Mutating a minibinder against a bacterial rhodanese-like domain-containing protein

The target was a rhodanese-like domain-containing protein from bacteria, with this sequence: MNFVKNLTLSQVNSMIETLIQEMNLDQVYQAFQTPPENTVFLDIRRPEEWAEGVIPGAETIRLNNLNQVLEKLDKSKTYIVICRSGFRSEIACQEMAEAGFKNLFNFADGMLAWYEKGYPTAQVNT

The starting design was a minibinder of 67 residues: MVKEAIRELYARFKRGEVTYDQFIEEFFSILQDPRAEEMLRGMFERVRGKGDAALRIFIEDLYLAFV

Every structure and every shift in binding described here was computed, not measured.

The first round tried p.Arg46Ile, in helix 3 of the binder, and gave a far poorer predicted binder than the starting design. The binder's Arg46 had formed a salt bridge with the target's Glu90. Isoleucine is short and uncharged, and with it the binder could not be placed reliably on the target. Losing the charge pair was a plausible cause, and the starting design remained the running best.

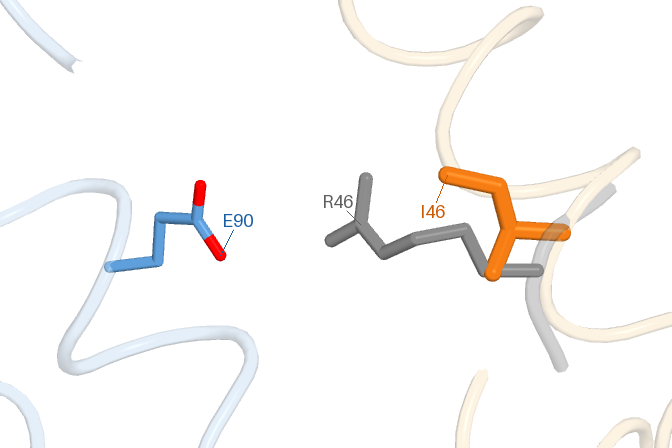
The site of p.Arg46Ile near the target's Glu90, with the old side chain in gray, the new one in orange and the target in blue. Dashes in these pictures mark polar contacts in a single prediction; the text follows the consensus of the predictions, so the two can differ.

Next came p.Met43Gly, one turn back along the same helix, and predicted binding was again far poorer. The methionine had rested against the target's Phe87 and Glu90, whereas glycine made no lasting contact. The binder's Ile57 also lost touch with Phe87, although its Phe66 picked up the target's Ile91. Glycine probably left a hollow in the interface, and it may have loosened the helix too.

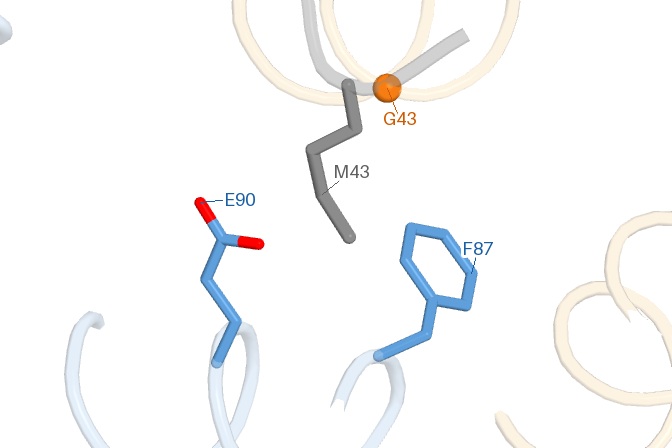
The mutation p.Met43Gly beside the target's Phe87 and Glu90.

Round three moved to helix 4 with p.Ile57Tyr, which made a better predicted binder. Isoleucine had lain against the target's Phe87 and Leu112, with a backbone hydrogen bond to Arg84. Tyrosine kept that bond and the Leu112 contact, but leaned on Arg84 in place of Phe87. An aromatic ring can lie well along an arginine, which may explain the gain. Nearby, the binder's Asp61 settled against the target's Arg88, while its Ala65 left Arg88 and made a backbone hydrogen bond to the target's Asn64. Tyr57 was carried forward.

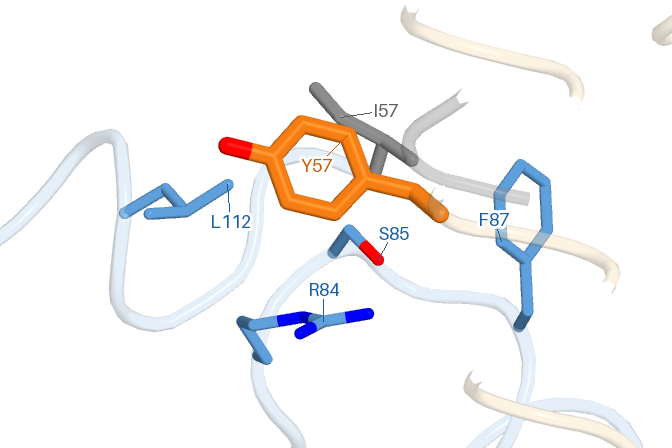
The mutation p.Ile57Tyr among the target's Arg84, Ser85, Phe87 and Leu112.

With p.Asp61Met, also in helix 4, the design became a much poorer predicted binder than the running best. The aspartate had formed salt bridges with the target's Arg84 and Arg88, hydrogen-bonded to Ser85, and sat against Phe87 and Arg88. The methionine variant had no trustworthy bound arrangement. Presumably a neutral, greasy side chain could not stand in for a carboxylate in such positively charged surroundings.

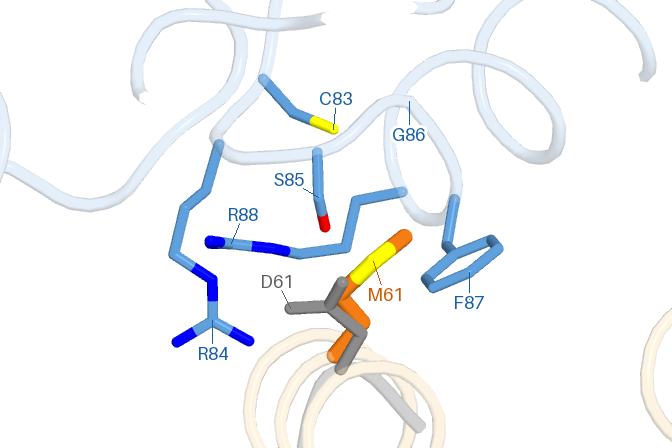
The p.Asp61Met variant laid onto the earlier design's pose, with the target's residues from Cys83 to Arg88.

The fifth round put p.Met39Tyr into helix 3, and the result was a poorer predicted binder. Methionine had nestled against the target's Ile91 and Gln94. Tyrosine kept Gln94 and reached Glu90, hydrogen-bonding to its side chain and backbone, but gave up Ile91. The new polar contacts apparently did not repay the loss of a flexible, nonpolar fit, so Met39 stayed.

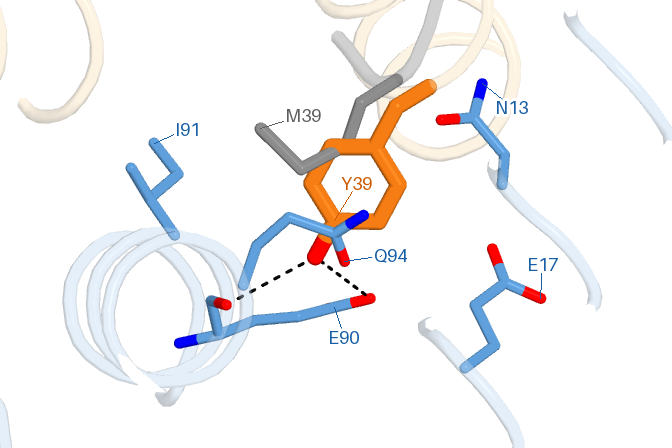
The mutation p.Met39Tyr, with target residues including Glu90, Ile91 and Gln94.

Then p.Ala54Arg, in helix 4, yielded a better predicted binder. Alanine had only grazed the target's Phe87, but arginine was long enough to lie against it. The binder's Arg35 also gained a hydrogen bond to the target's Asn13, relative to the running best. Arginine offers an aromatic ring both a hydrocarbon stalk and a flat positive tip, and either could have helped. Arg54 joined Tyr57 in the running best.

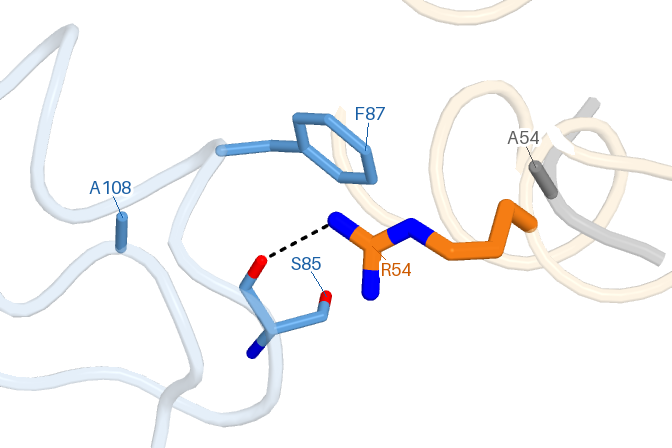
The mutation p.Ala54Arg near the target's Ser85, Phe87 and Ala108.

Round seven combined p.Arg35Trp in helix 3 with p.Leu64Ala in helix 4, and the pair made a far poorer predicted binder. Arg35 had touched the target's Leu9, hydrogen-bonded to Asn13 and formed a salt bridge with Glu98. Tryptophan covered Leu9 and Val12, but lost Asn13 and held Glu98 only by a hydrogen bond. At binder position 64, alanine kept the backbone hydrogen bond to the target's Arg46 and the contact with Arg88, but no longer lay against Arg46. Hydrogen bonds from the binder's Glu38 and Ala65 to the target's Asn13 and Asn64, respectively, also disappeared. The blame could not be divided between the mutations, and neither was kept.

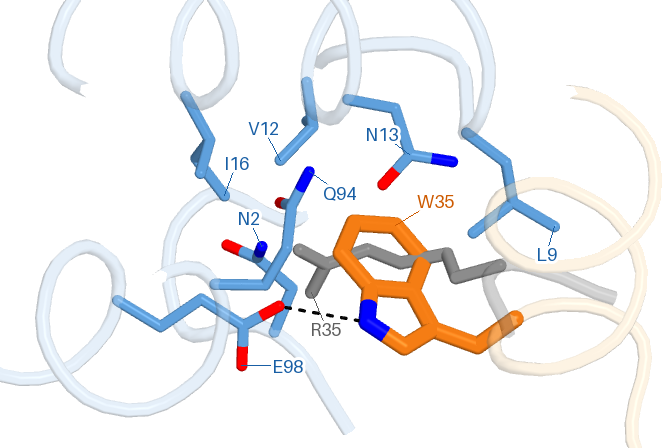
The mutation p.Arg35Trp, with target residues including Leu9, Val12, Asn13 and Glu98.

Another pair followed, p.Tyr57Asn and p.Asp61Thr, both in helix 4, and predicted binding was much poorer. Tyr57 had rested on the target's Arg84 and Leu112, and Asp61 had paired its charge with Arg84 and Arg88. No dependable complex emerged for the variant. Removing the ring and the negative charge together probably undermined the hold on this part of the target, though their separate costs could not be told apart.

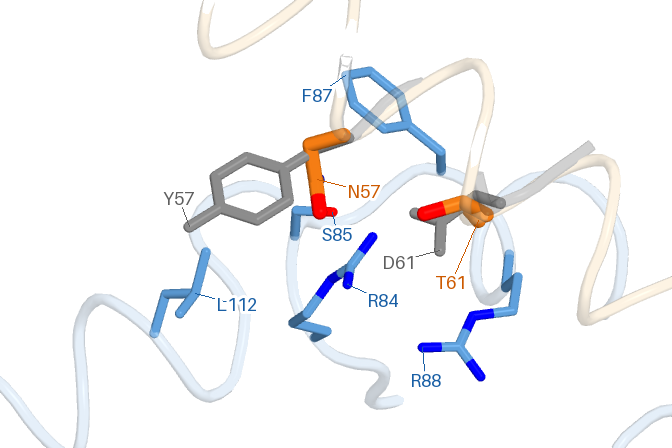
The variant with p.Tyr57Asn and p.Asp61Thr laid onto the earlier design's pose, beside the target's Arg84, Ser85, Phe87, Arg88 and Leu112.

In round nine, p.Met39Gln and p.Val47Glu, both in helix 3, produced a far poorer predicted binder. Glutamine merely brushed the target's Asn13 and Gln94, where methionine had fitted against Ile91 and Gln94. Glutamate still met the target's Phe87, as valine had, but brought a negative charge beside the ring. The binder's Ala65 also traded its bond to the target's Asn64 for contact with Arg88. Both mutations put polar groups at largely nonpolar contacts, so either or both may have done the harm.

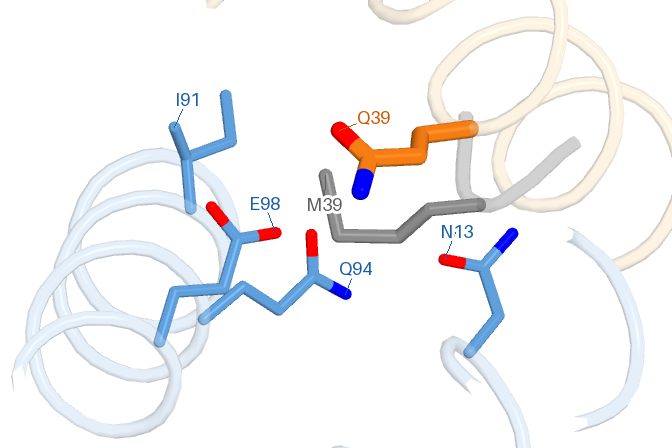
The mutation p.Met39Gln among the target's Asn13, Ile91, Gln94 and Glu98.

Back in helix 4, p.Arg54Gln with p.Glu60Thr also gave a much poorer predicted binder. Glutamine hardly reached the target's Phe87, on which arginine had rested, and threonine only skimmed Arg84, with which glutamate had formed a salt bridge. The binder's Tyr57 gained contact with Ser85 and Phe87 but lost its backbone bond to Arg84, and its Asp61 bonded to the backbone of Phe87. Its Arg35 and Glu38 both let go of the target's Asn13. The loss at either mutated site could have mattered, and the running best stood.

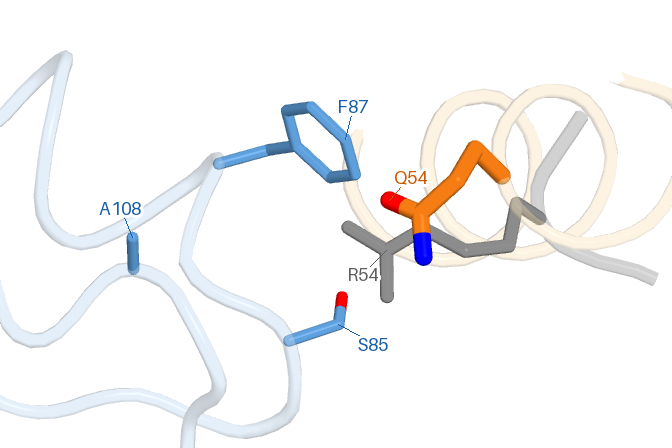
The mutation p.Arg54Gln near the target's Ser85, Phe87 and Ala108.

Round eleven tested p.Ala65Ile, late in helix 4, and this was a poorer predicted binder. Isoleucine preserved the backbone hydrogen bond to the target's Asn64 and added contacts with the target's Leu63 and Arg88, while the binder's Met43 gained Ile91. However, the binder's Arg35 lost its bond to the target's Asn13, and its Glu38 came away from Ser10. The added bulk may have shifted the binder, improving one patch at the expense of another.

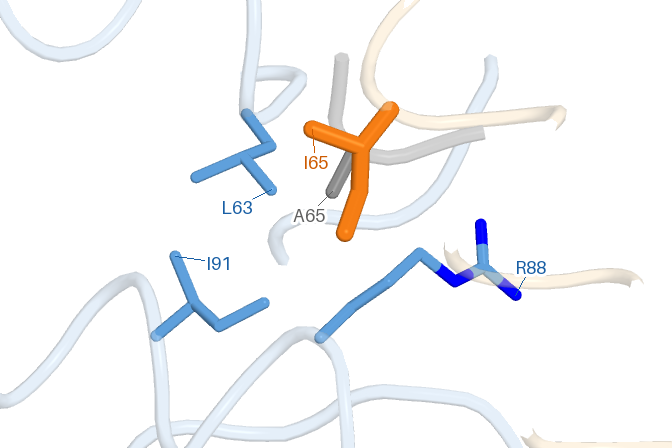
The mutation p.Ala65Ile beside the target's Leu63, Arg88 and Ile91.

The mutation p.Tyr63Phe, in the same helix, left predicted binding about the same. Either ring made only glancing contact with the target's Arg46, so the hydroxyl seemed to contribute little. The binder's Tyr57 gained contact with the target's Phe87 without evident benefit, and the mutation was not kept.

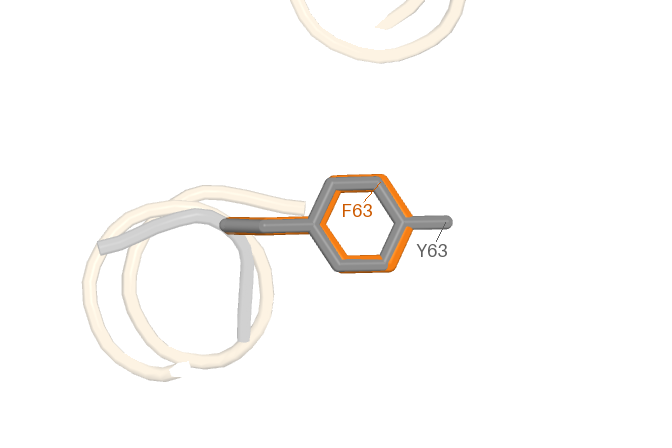
The mutation p.Tyr63Phe, with no target residue close enough to be drawn.

Round thirteen paired p.Glu38Ala in helix 3 with p.Val67Thr at the binder's tail, and together they made a better predicted binder. Glu38 had hydrogen-bonded to the target's Ser10 and Asn13, whereas alanine scarcely reached Asn13, and the binder's Arg35 lost a hydrogen bond to Asn13 as well. At the tail, valine had only brushed the target's Arg46 and Asn64, but threonine formed a hydrogen bond with that arginine. The new bond may have helped, as may alanine's preference for helices, but neither mutation was tried alone. Both entered the running best.

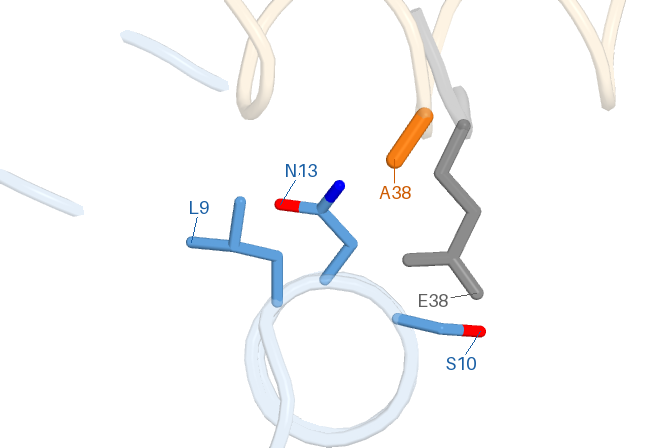
The mutation p.Glu38Ala near the target's Leu9, Ser10 and Asn13.

After p.Phe66Tyr, at the end of helix 4, predicted binding was essentially unchanged. Phenylalanine and tyrosine each just grazed the target's Ile91, and the added hydroxyl found no partner on the target. The running best kept Phe66.

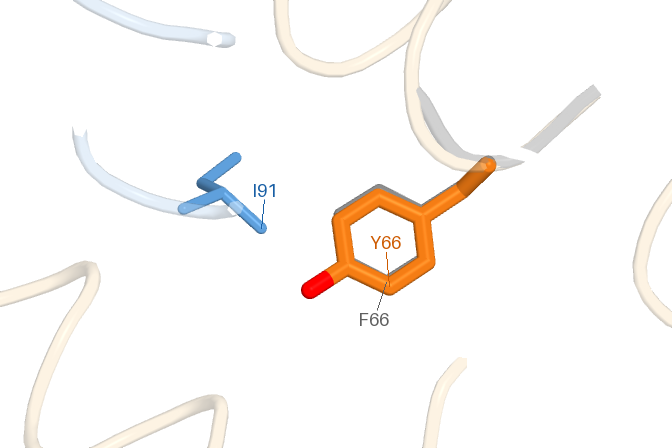
The mutation p.Phe66Tyr beside the target's Ile91.

Round fifteen brought p.Tyr57Trp to helix 4 and gave a poorer predicted binder. In the running best, tyrosine by then lay against the target's Arg84, Ser85, Phe87 and Leu112. Tryptophan retained only the Leu112 contact and the backbone hydrogen bond to Arg84. The binder's Arg54 also lost its contact with Phe87 and its hydrogen bond to the backbone of Ser85. The larger ring seemed to fit less well and to disturb its neighbour, so Tyr57 stayed.

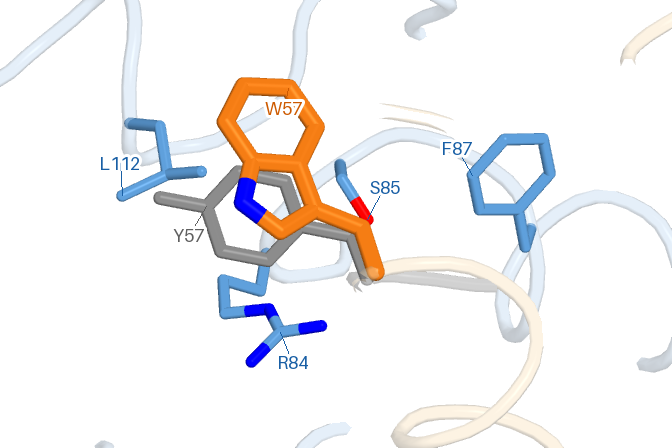
The mutation p.Tyr57Trp among the target's Arg84, Ser85, Phe87 and Leu112.

Next, p.Arg48Lys in helix 3 made neither a better nor a poorer predicted binder. Neither side chain had a persistent contact with the target, and the positive charge was conserved. The running best was left as it was.

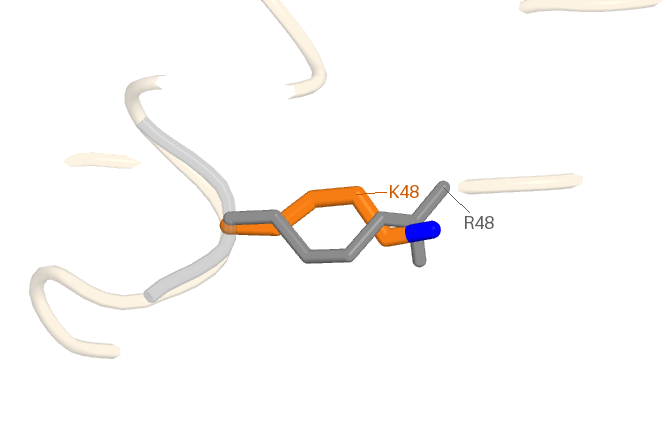
The mutation p.Arg48Lys, with no target residue near enough to show.

A round with p.Leu64Val, in helix 4, resulted in a poorer predicted binder. Like leucine, valine lay against the target's Arg46 and Arg88 and made a backbone hydrogen bond to the former, so its own contacts did not explain the drop. Nearby, though, the binder's Ala65 lost its bond to the target's Asn64, and its Thr67 lost its bond to the target's Arg46. Valine is shorter and less suited to helices, and it may have unsettled this end of the binder. Leu64 was retained.

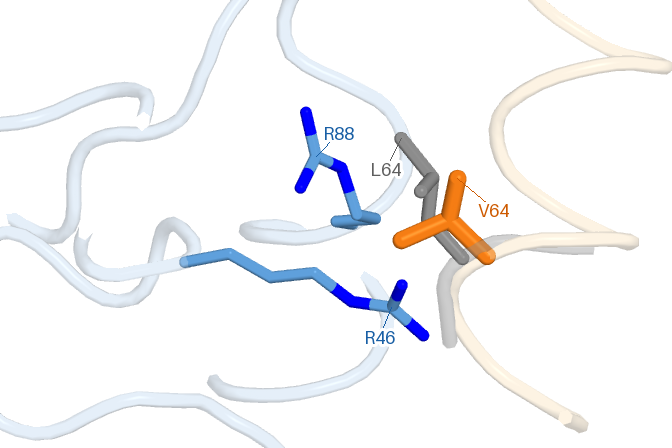
The mutation p.Leu64Val beside the target's Arg46 and Arg88.

With p.Ala53Lys, in helix 4, the design was a comparable predicted binder. Alanine had no stable contact with the target, and lysine found none despite its length and charge. The binder's Arg35 lost a backbone hydrogen bond to the target's Asn13 at no apparent cost, and the mutation was not carried forward.

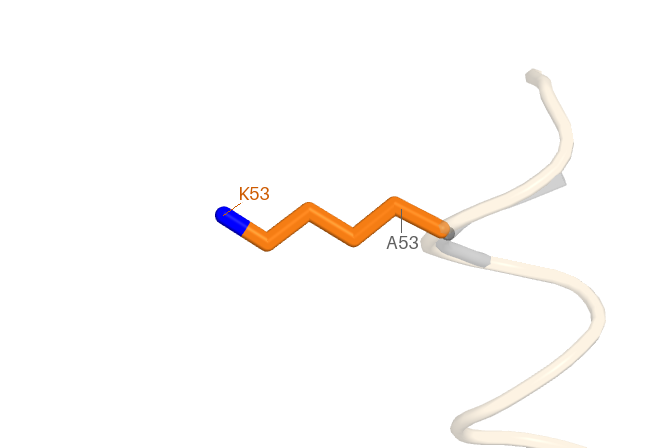
The mutation p.Ala53Lys, with no target residue within drawing range.

Round nineteen made p.Asp21Glu, in helix 2, and predicted binding stayed about level. Neither acid engaged the target in any sustained way, which probably explains why a little extra length made no difference. Asp21 stayed.

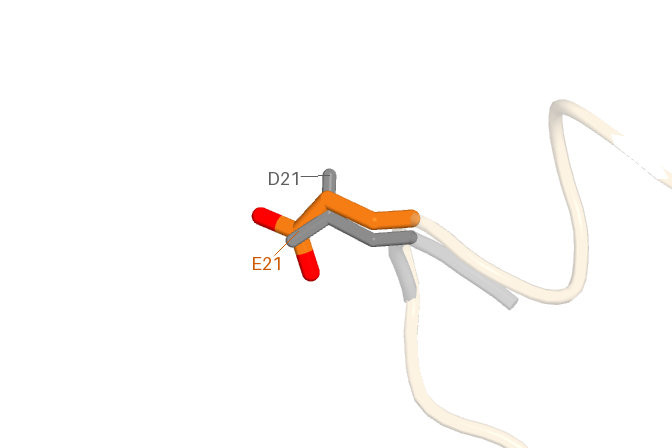
The mutation p.Asp21Glu, with no target residue close enough to appear.

The best design overall therefore carried p.Glu38Ala, p.Ala54Arg, p.Ile57Tyr and p.Val67Thr. It was a far better predicted binder than the starting design, and its interface was modelled with confidence. Its sequence was: MVKEAIRELYARFKRGEVTYDQFIEEFFSILQDPRAEAMLRGMFERVRGKGDARLRYFIEDLYLAFT

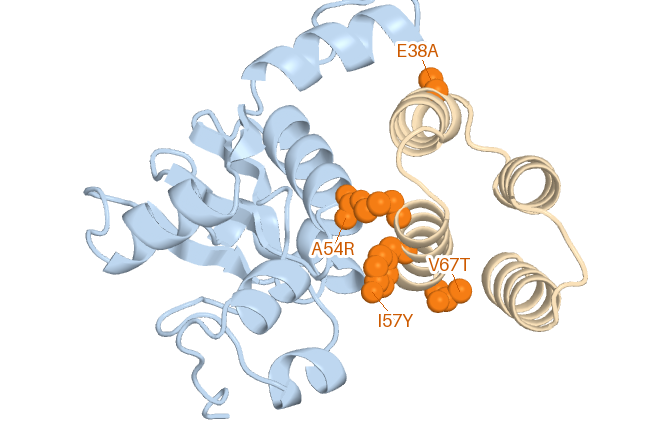
The whole final complex, with the target in pale blue, the binder in pale orange and the side chains that differ from the start as orange spheres.

So what did this target want from a binder? The predictions favored helices 3 and 4 enclosing the target's Phe87 and Ile91 in mostly nonpolar side chains, with matched charges alongside. The binder's Met43, Val47, Phe58, Arg54 and Tyr57 gathered around Phe87, while its Met39 and Leu40 covered Ile91. A long arginine was preferred to alanine at position 54, tyrosine to both isoleucine and tryptophan at 57, and flexible methionine to tyrosine at 39.

For the charged contacts, the predictions favored an aspartate at binder position 61, facing the target's Arg84, Ser85 and Arg88, and an arginine at binder position 46, facing Glu90. The best design also paired its Glu60 with the target's Arg84 and its Arg35 with Glu98, though those positions were only changed alongside others. Near the tail, the preference was for leucine at 64 and a small alanine at 65. The binder's Thr67, hydrogen-bonded to the target's Arg46, was favored in combination with Ala38.

The predictions argued against removing those salt bridges, stripping the side chain from position 43, making positions 39 and 47 polar together, shortening Leu64, or adding bulk beyond Tyr57 and Ala65. The mutations tried at binder positions 21, 48, 53, 63 and 66, which had little or no contact with the target, made little difference. Extra contacts alone did not ensure a better predicted binder, and a new side chain was best judged together with what happened to the rest of the interface.